The starting design is a 119-residue nanobody that meets its target, a bifunctional uridylyltransferase/uridylyl-removing enzyme from Burkholderiales (possibly one domain of it), mainly across a face of strands.

Target: MVKCRLATIGEGLQVTVYLKDQPDLFARICSYFDQKNFSILDAKIHTTRHGYALDTFLVTEPNFANNYRDIISLIEHELTHLLSSAEPLPEPKRGRLSRLSRTFPITPTVDLRADERGQYYLLTVSANDRNGLLYAIASVLATYRISLHTAKIMTLGERVEDVFLVDGPTLNNARSQIQLETDLLDALRV

Starting nanobody: QVQLVESGGGLVQPGGSLRLSCAASGSFFEIMLSGWYRQAPGEQRESVASMLDPRHTEYADSVKGRFTISRDNAKNTVALQMNSLKPEDTAVYYCHAIVDIQGGNSEYWGQGTQVTVSS

Here is the predicted structure of the unmutated complex.
Amino acid sequence: MVKCRLATIGEGLQVTVYLKDQPDLFARICSYFDQKNFSILDAKIHTTRHGYALDTFLVTEPNFANNYRDIISLIEHELTHLLSSAEPLPEPKRGRLSRLSRTFPITPTVDLRADERGQYYLLTVSANDRNGLLYAIASVLATYRISLHTAKIMTLGERVEDVFLVDGPTLNNARSQIQLETDLLDALRV
Amino acid sequence: QVQLVESGGGLVQPGGSLRLSCAASGSFFEIMLSGWYRQAPGEQRESVASMLDPRHTEYADSVKGRFTISRDNAKNTVALQMNSLKPEDTAVYYCHAIVDIQGGNSEYWGQGTQVTVSS
Repeated sequence: MVKCRLATIGEGLQVTVYLKDQPDLFARICSYFDQKNFSILDAKIHTTRHGYALDTFLVTEPNFANNYRDIISLIEHELTHLLSSAEPLPEPKRGRLSRLSRTFPITPTVDLRADERGQYYLLTVSANDRNGLLYAIASVLATYRISLHTAKIMTLGERVEDVFLVDGPTLNNARSQIQLETDLLDALRV
Repeated sequence: QVQLVESGGGLVQPGGSLRLSCAASGSFFEIMLSGWYRQAPGEQRESVASMLDPRHTEYADSVKGRFTISRDNAKNTVALQMNSLKPEDTAVYYCHAIVDIQGGNSEYWGQGTQVTVSS
């Protein structure tokens, strides 16, 4: 079940998804919005005790305001179909850096640390912005079966500062953490 | 805090109807999802009906066309109209909600109400 509306807080569209939880759900949603050239600005992920996901996304696209009713209906229809399918996800695209990013490159960083209460991990990503970056990150998290609880996407000029609240059994193993960080750094490179 | 209170359960003959009601009470909340679940003895709790709003509803295949979920936002109530009841519908029915309180989603359940379909 997919509901799309104008956001009540912030700018853009709020997309709410309710369905039985499935592997790669976040990556599948990121793939859809990447293909439609929408930017995900915020995500809240909730899994019920009985195994259902209630996921809420704040998304935007440069021209959505001109035809927002049609775009709302299209998202509801297409995303419902996508989430009902078992089709393999496409390989994440390696987007090109913008001209400004090539002028002011940053070294990608990945930081993974336990939260204040030790219940979750905070994953902080800093890199130059590019098309498909969030989907590439989501694909790595799915490979390691990382559970995502929140995502905050911040764009500061030509760089992105993303914060993810995550958990999963993989994160309790130092070797697996190092491999996860290595694969994330590789995904952040152009 | 949010509290969910069910009413309307009982004993009914096959082919009969019941209307379940769930009243939500509390302060400073938005209901993101309303639903009804059921659990028969020895079985897992299963989704019966779910609603994000009146235009976005889902039903279990076993109840489609017989059950209807509805919501009254003015009264903060959600209802389940159950028609053409079958013995297989015998279960404890639970009201379910996911509520947004100041940016945090919290899950709430009612106490359950017994529905028995028997001659």

Numbering runs sequentially along each chain, and residues belong to the nanobody unless marked as the target's. In CDR1, E30 pairs with target R5 and L33 rests on target Y18. CDR2 covers the target's N-terminus, while CDR3 reaches target T48, R49 and L54. Framework residues Y37 and W109 lie against target H50. All structures, and all verdicts on binding, are computed rather than measured.

Problem: What does D100->E do in CDR3?

Solution: It is predicted to be neutral. D100 has no lasting contact, whereas the longer glutamate forms a salt bridge with target K44. An exposed ion pair may barely repay the water it displaces. The parent sequence stays.

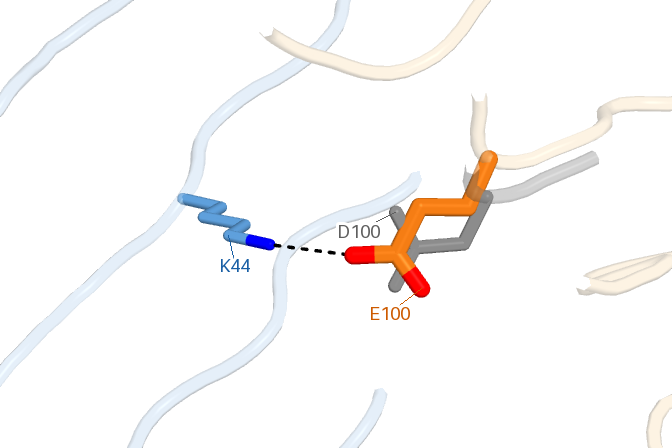
D100->E beside target K44, with the old side chain gray, the new one orange and target residues blue. Here and below, any dashes link polar atoms that lie close in one sampled model; a bond that most other predictions lack is treated as absent in the text.

Problem: How does S50->W/I98->L fare?

Solution: It ranks far lower, with no reliable docking. In the parent sequence, S50 touches target Y18 and I98 touches target L54. Tryptophan may overfill the serine's space, though the reshaped side chain at 98 could also matter.

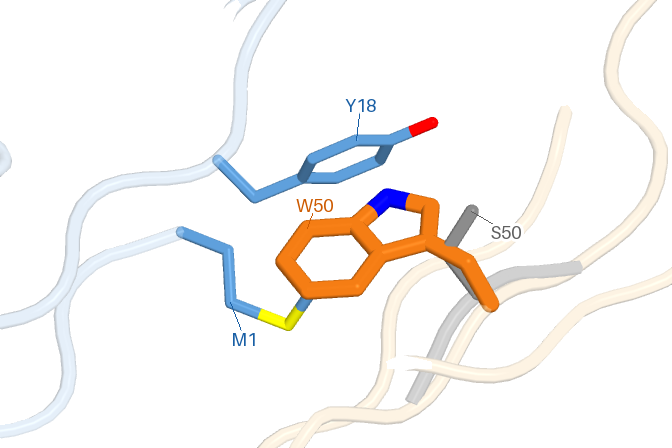
S50->W overlaid on the parent pose, near target M1 and Y18.

Problem: What comes of L52->T/H56->W/G103->Y/E107->L?

Solution: The design falls far behind in the prediction, and its placement is uncertain. It shrinks L52, which lies against target M1, K3 and T16, and alters the side chains that hydrogen-bond to target E76 (H56) and the target R49 backbone (E107). Any of these could be costly.

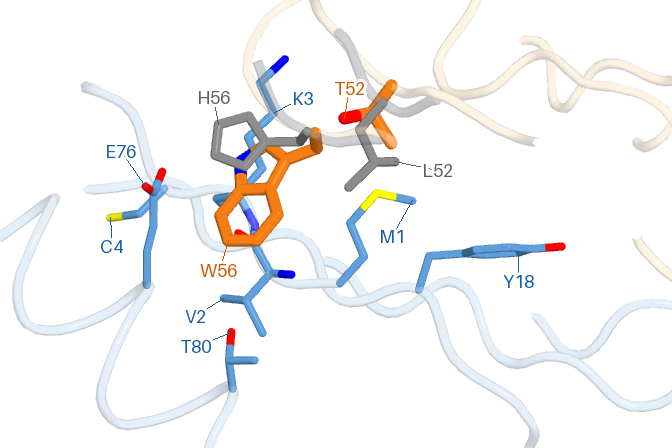
H56->W and L52->T overlaid on the parent pose, near target M1, K3 and E76.

Problem: What about M51->L/H56->D/E58->S/G103->L?

Solution: The set is predicted to be strongly deleterious, leaving no dependable pose. Aspartate at 56 would put a negative charge beside target E76, and serine may be too short for E58's hydrogen bond to the target M1 backbone.

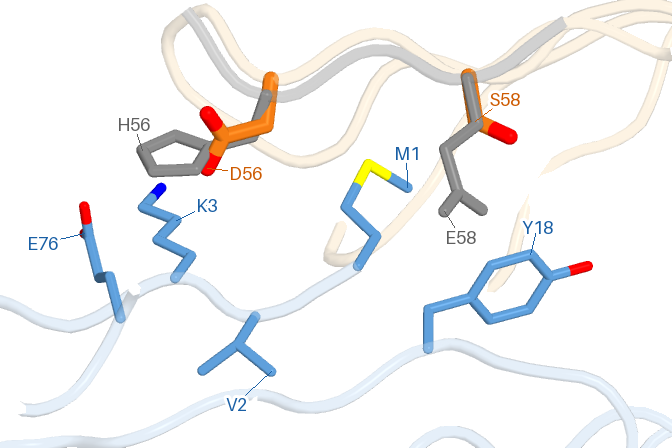
H56->D and E58->S overlaid on the parent pose, near target M1 and E76.

Problem: What happens with N105->L?

Solution: It comes out ahead in the prediction. Asparagine only grazes target H46 and L54, while leucine settles against target K44, I45, H46 and L54, probably burying more nonpolar surface. Elsewhere, L33 gains target L54 and E107 loses its bond to the target R49 backbone. This becomes the parent sequence.

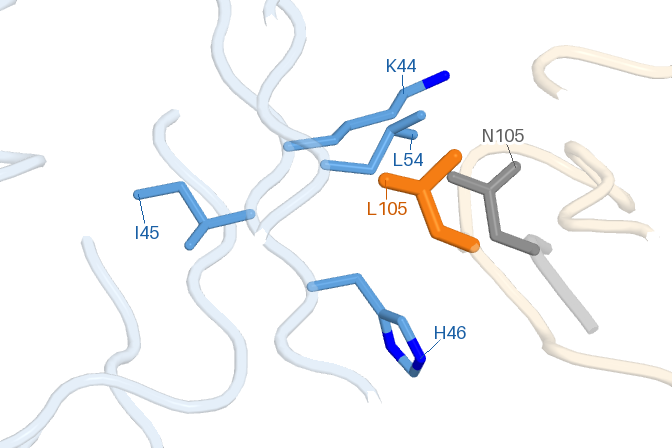
N105->L among target K44, I45, H46 and L54.

Problem: How does T57->I/G104->R compare?

Solution: It ranks higher and is carried forward. Glycine has no stable contact, but arginine hydrogen-bonds to target Y120 and lies against target L165, using both its polar tip and its long stem. F29 also picks up target I9. Position 57 merely brushes target M1 either way, so arginine is the likelier contributor, though it is not tested alone.

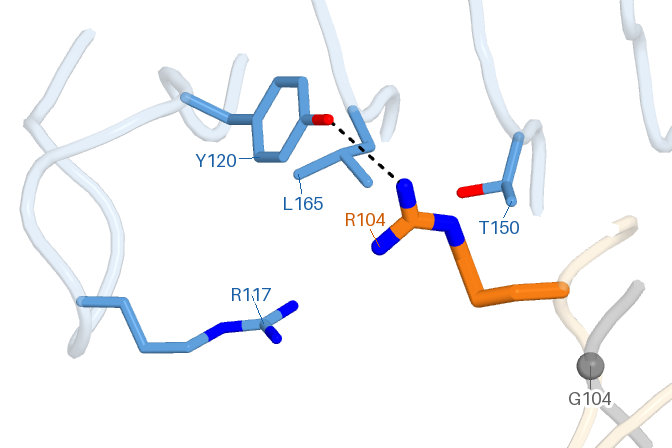
G104->R near target Y120 and L165.

Problem: What is the effect of L105->V?

Solution: The prediction puts it far behind. Leucine by now spans target K44, I45, H46 and T56, and valine keeps only target H46. F29, L33 and E107 lose contacts too. Being nonpolar seems insufficient here without leucine's reach.

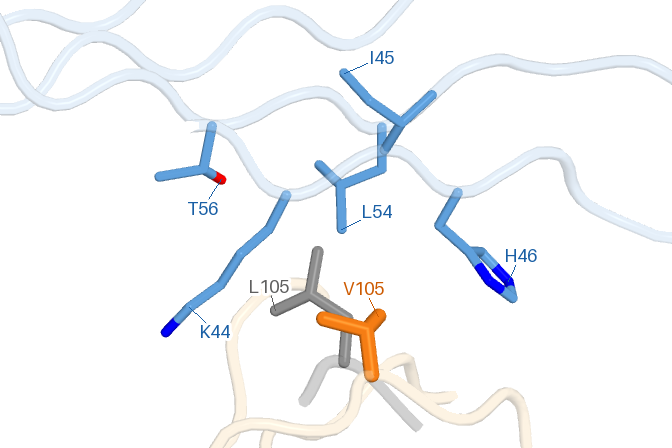
L105->V near target K44, I45, H46 and T56.

Problem: Where does Q102->R/L105->N land?

Solution: Far lower in the ranking, without a trustworthy pose. Q102 has no regular partner to lose, whereas restoring asparagine undoes the earlier leucine gain. That is the probable cause, although the added charge may contribute.

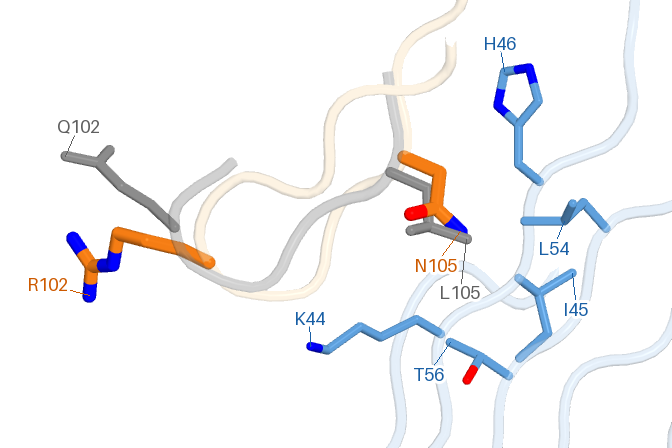
L105->N and Q102->R overlaid on the parent pose, near target K44 and H46.

Problem: What follows from M32->A/L33->Y/S50->L/E107->H?

Solution: A large predicted loss, with the docking unresolved. The set changes M32 at target T56, both L33 and S50 at target Y18, and E107, which now hydrogen-bonds to target H46. These effects cannot be separated.

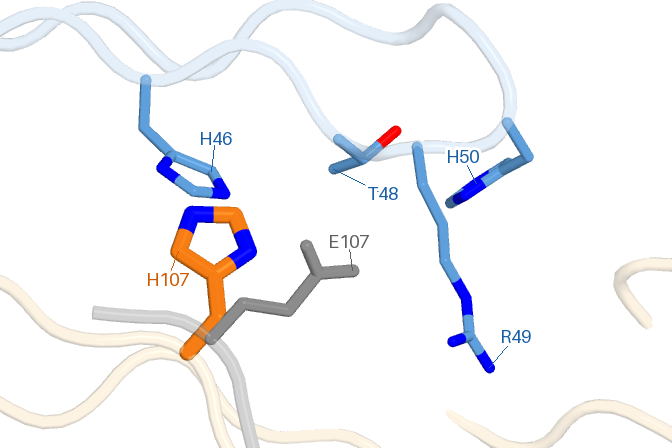
E107->H overlaid on the parent pose, near target H46 and T48.

Problem: How does F29->D/M32->S/L52->K/D53->N do?

Solution: It ranks far lower and finds no convincing placement. Polar side chains replace three hydrophobic ones that touch the target. Near target K3, the design also removes D53's salt bridge and adds a lysine, plausibly turning attraction into repulsion.

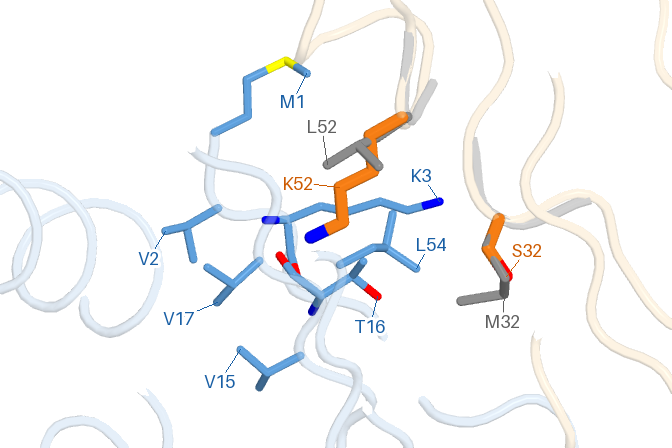
L52->K and M32->S overlaid on the parent pose, near target K3, T16 and L54.

Problem: And L33->M/L52->E?

Solution: This pair is predicted to be strongly deleterious, and its pose is unreliable. Glutamate could complement target K3, but L52 also covers target M1, T16 and Y18, where burying a charge is probably costly. Methionine may also fit differently between target Y18 and L54.

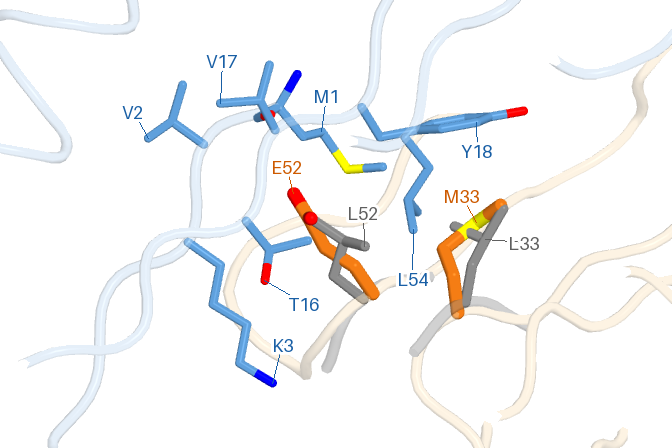
L52->E and L33->M overlaid on the parent pose, near target K3, Y18 and L54.

Problem: What does L33->V/H56->I/E58->W/D100->Y bring?

Solution: It comes out far behind in the prediction, with no settled pose. Isoleucine cannot supply H56's side-chain hydrogen bonding, and tyrosine removes the salt bridge that D100 makes with target K44 in the current parent sequence. Losing these polar partners may outweigh any added bulk.

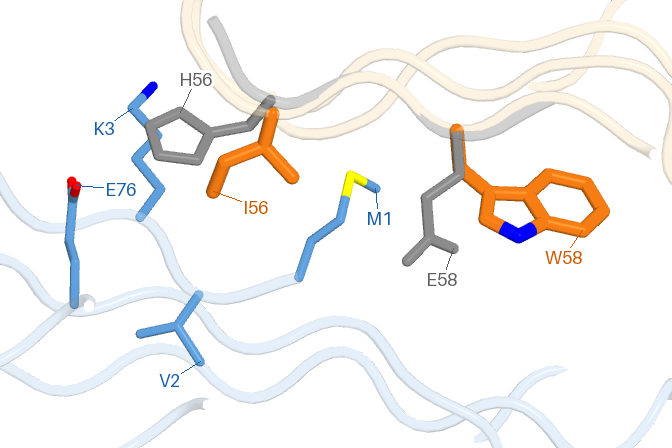
H56->I and E58->W overlaid on the parent pose, near target M1, V2 and E76.

Problem: How is H56->N/E58->Y/I98->Q/L105->Y judged?

Solution: It ranks far lower, and its docking is doubtful. I98 and L105 both lie against target H46. Making one polar and the other bulkier may spoil that patch, but the CDR2 replacements could equally be responsible.

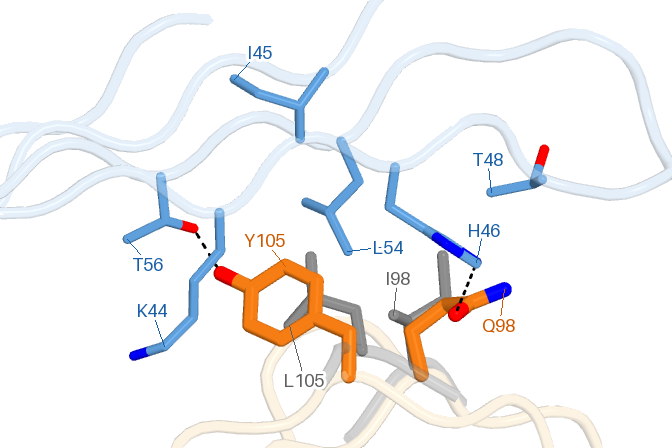
L105->Y and I98->Q near target K44, H46 and L54.

Problem: What results from M32->P/L33->Y/H96->Q/D100->E?

Solution: The combination is predicted to be beneficial and becomes the parent sequence. Y33 keeps leucine's contacts with target Y18 and L54 and adds a hydrogen bond to target Y18, while Y37 loses its own. Position 32 shifts from target T56 to target L54, E100 lies along target K44 while keeping the salt bridge, and Q96 skims target T48. No single replacement can be credited, but tyrosine at 33, earlier part of a losing set, is workable in this company.

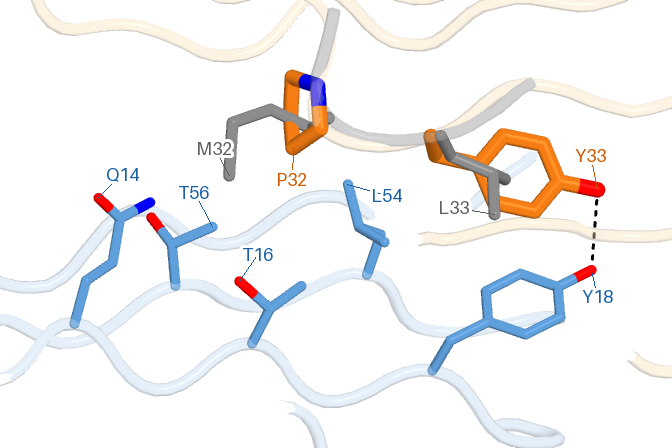
L33->Y and M32->P near target Y18, L54 and T56.

Problem: What about P32->N/R55->Y/G103->R/E107->H?

Solution: It drops far behind in the prediction, lacking a credible pose. E107 now hydrogen-bonds to target H46 and the target R49 backbone, and forms a salt bridge with that arginine, which histidine cannot reproduce. P32's contact with target L54 is also at stake, while R55 and G103 hardly engage the target.

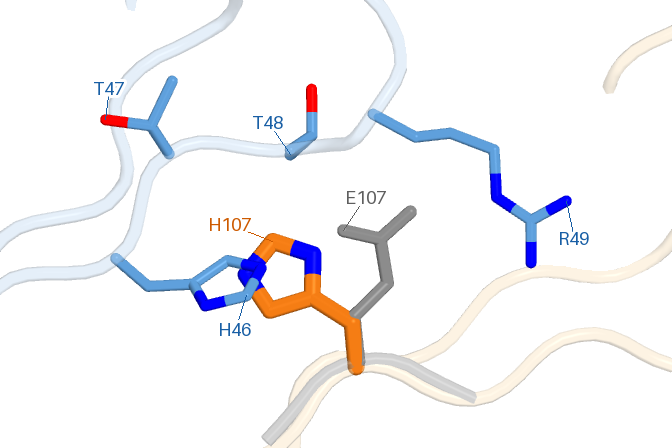
E107->H overlaid on the parent pose, near target H46, T48 and R49.

Problem: How does D53->Q/R104->Y turn out?

Solution: It ranks far lower. Glutamine gives up the salt bridge to target K3 and just grazes target T16. Tyrosine leaves target Y120 and L165, only brushing target T150. H56 loses its hydrogen bonds to target V2 and E76, and new contacts from P54 apparently do not compensate.

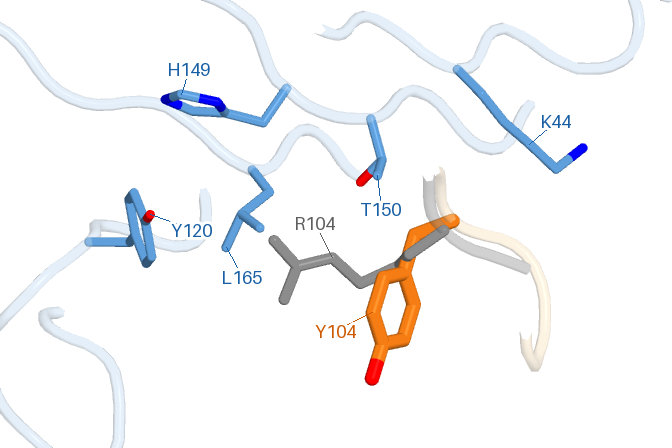
R104->Y near target Y120, T150 and L165.

The best design carries M32->P/L33->Y/T57->I/H96->Q/D100->E/G104->R/N105->L. It ranks far above the start, and its interface is predicted with confidence, although framework R45 sits near the like-charged target R49.

Final nanobody: QVQLVESGGGLVQPGGSLRLSCAASGSFFEIPYSGWYRQAPGEQRESVASMLDPRHIEYADSVKGRFTISRDNAKNTVALQMNSLKPEDTAVYYCQAIVEIQGRLSEYWGQGTQVTVSS

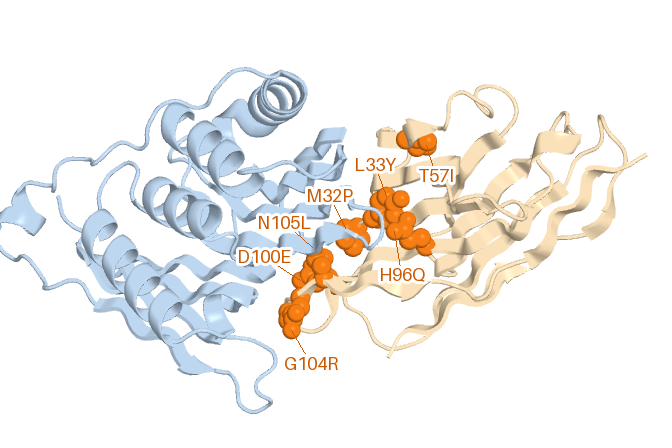
The final complex, target pale blue and nanobody pale orange, with changed side chains as orange spheres.

The predictions favor a nonpolar center on the target's strands. Leucine at 105, against target K44, H46 and L54, has the clearest support, since both asparagine and valine do worse. Around it, the best design places I98, P32 and Y33 on target L54, and Y33, a small S50 and L52 on target Y18.

At the edges, the predictions favor matched polar partners: acids at 53 and 107 for target K3 and R49, histidine at 56 for target E76, and arginine at 104 for target Y120. Either acid at 100 can pair with target K44. Avoid shortening 105, and be wary of charge at 52, bulk at 50 or removing those polar partners, remembering that these last cautions come from replacements tested only in combination.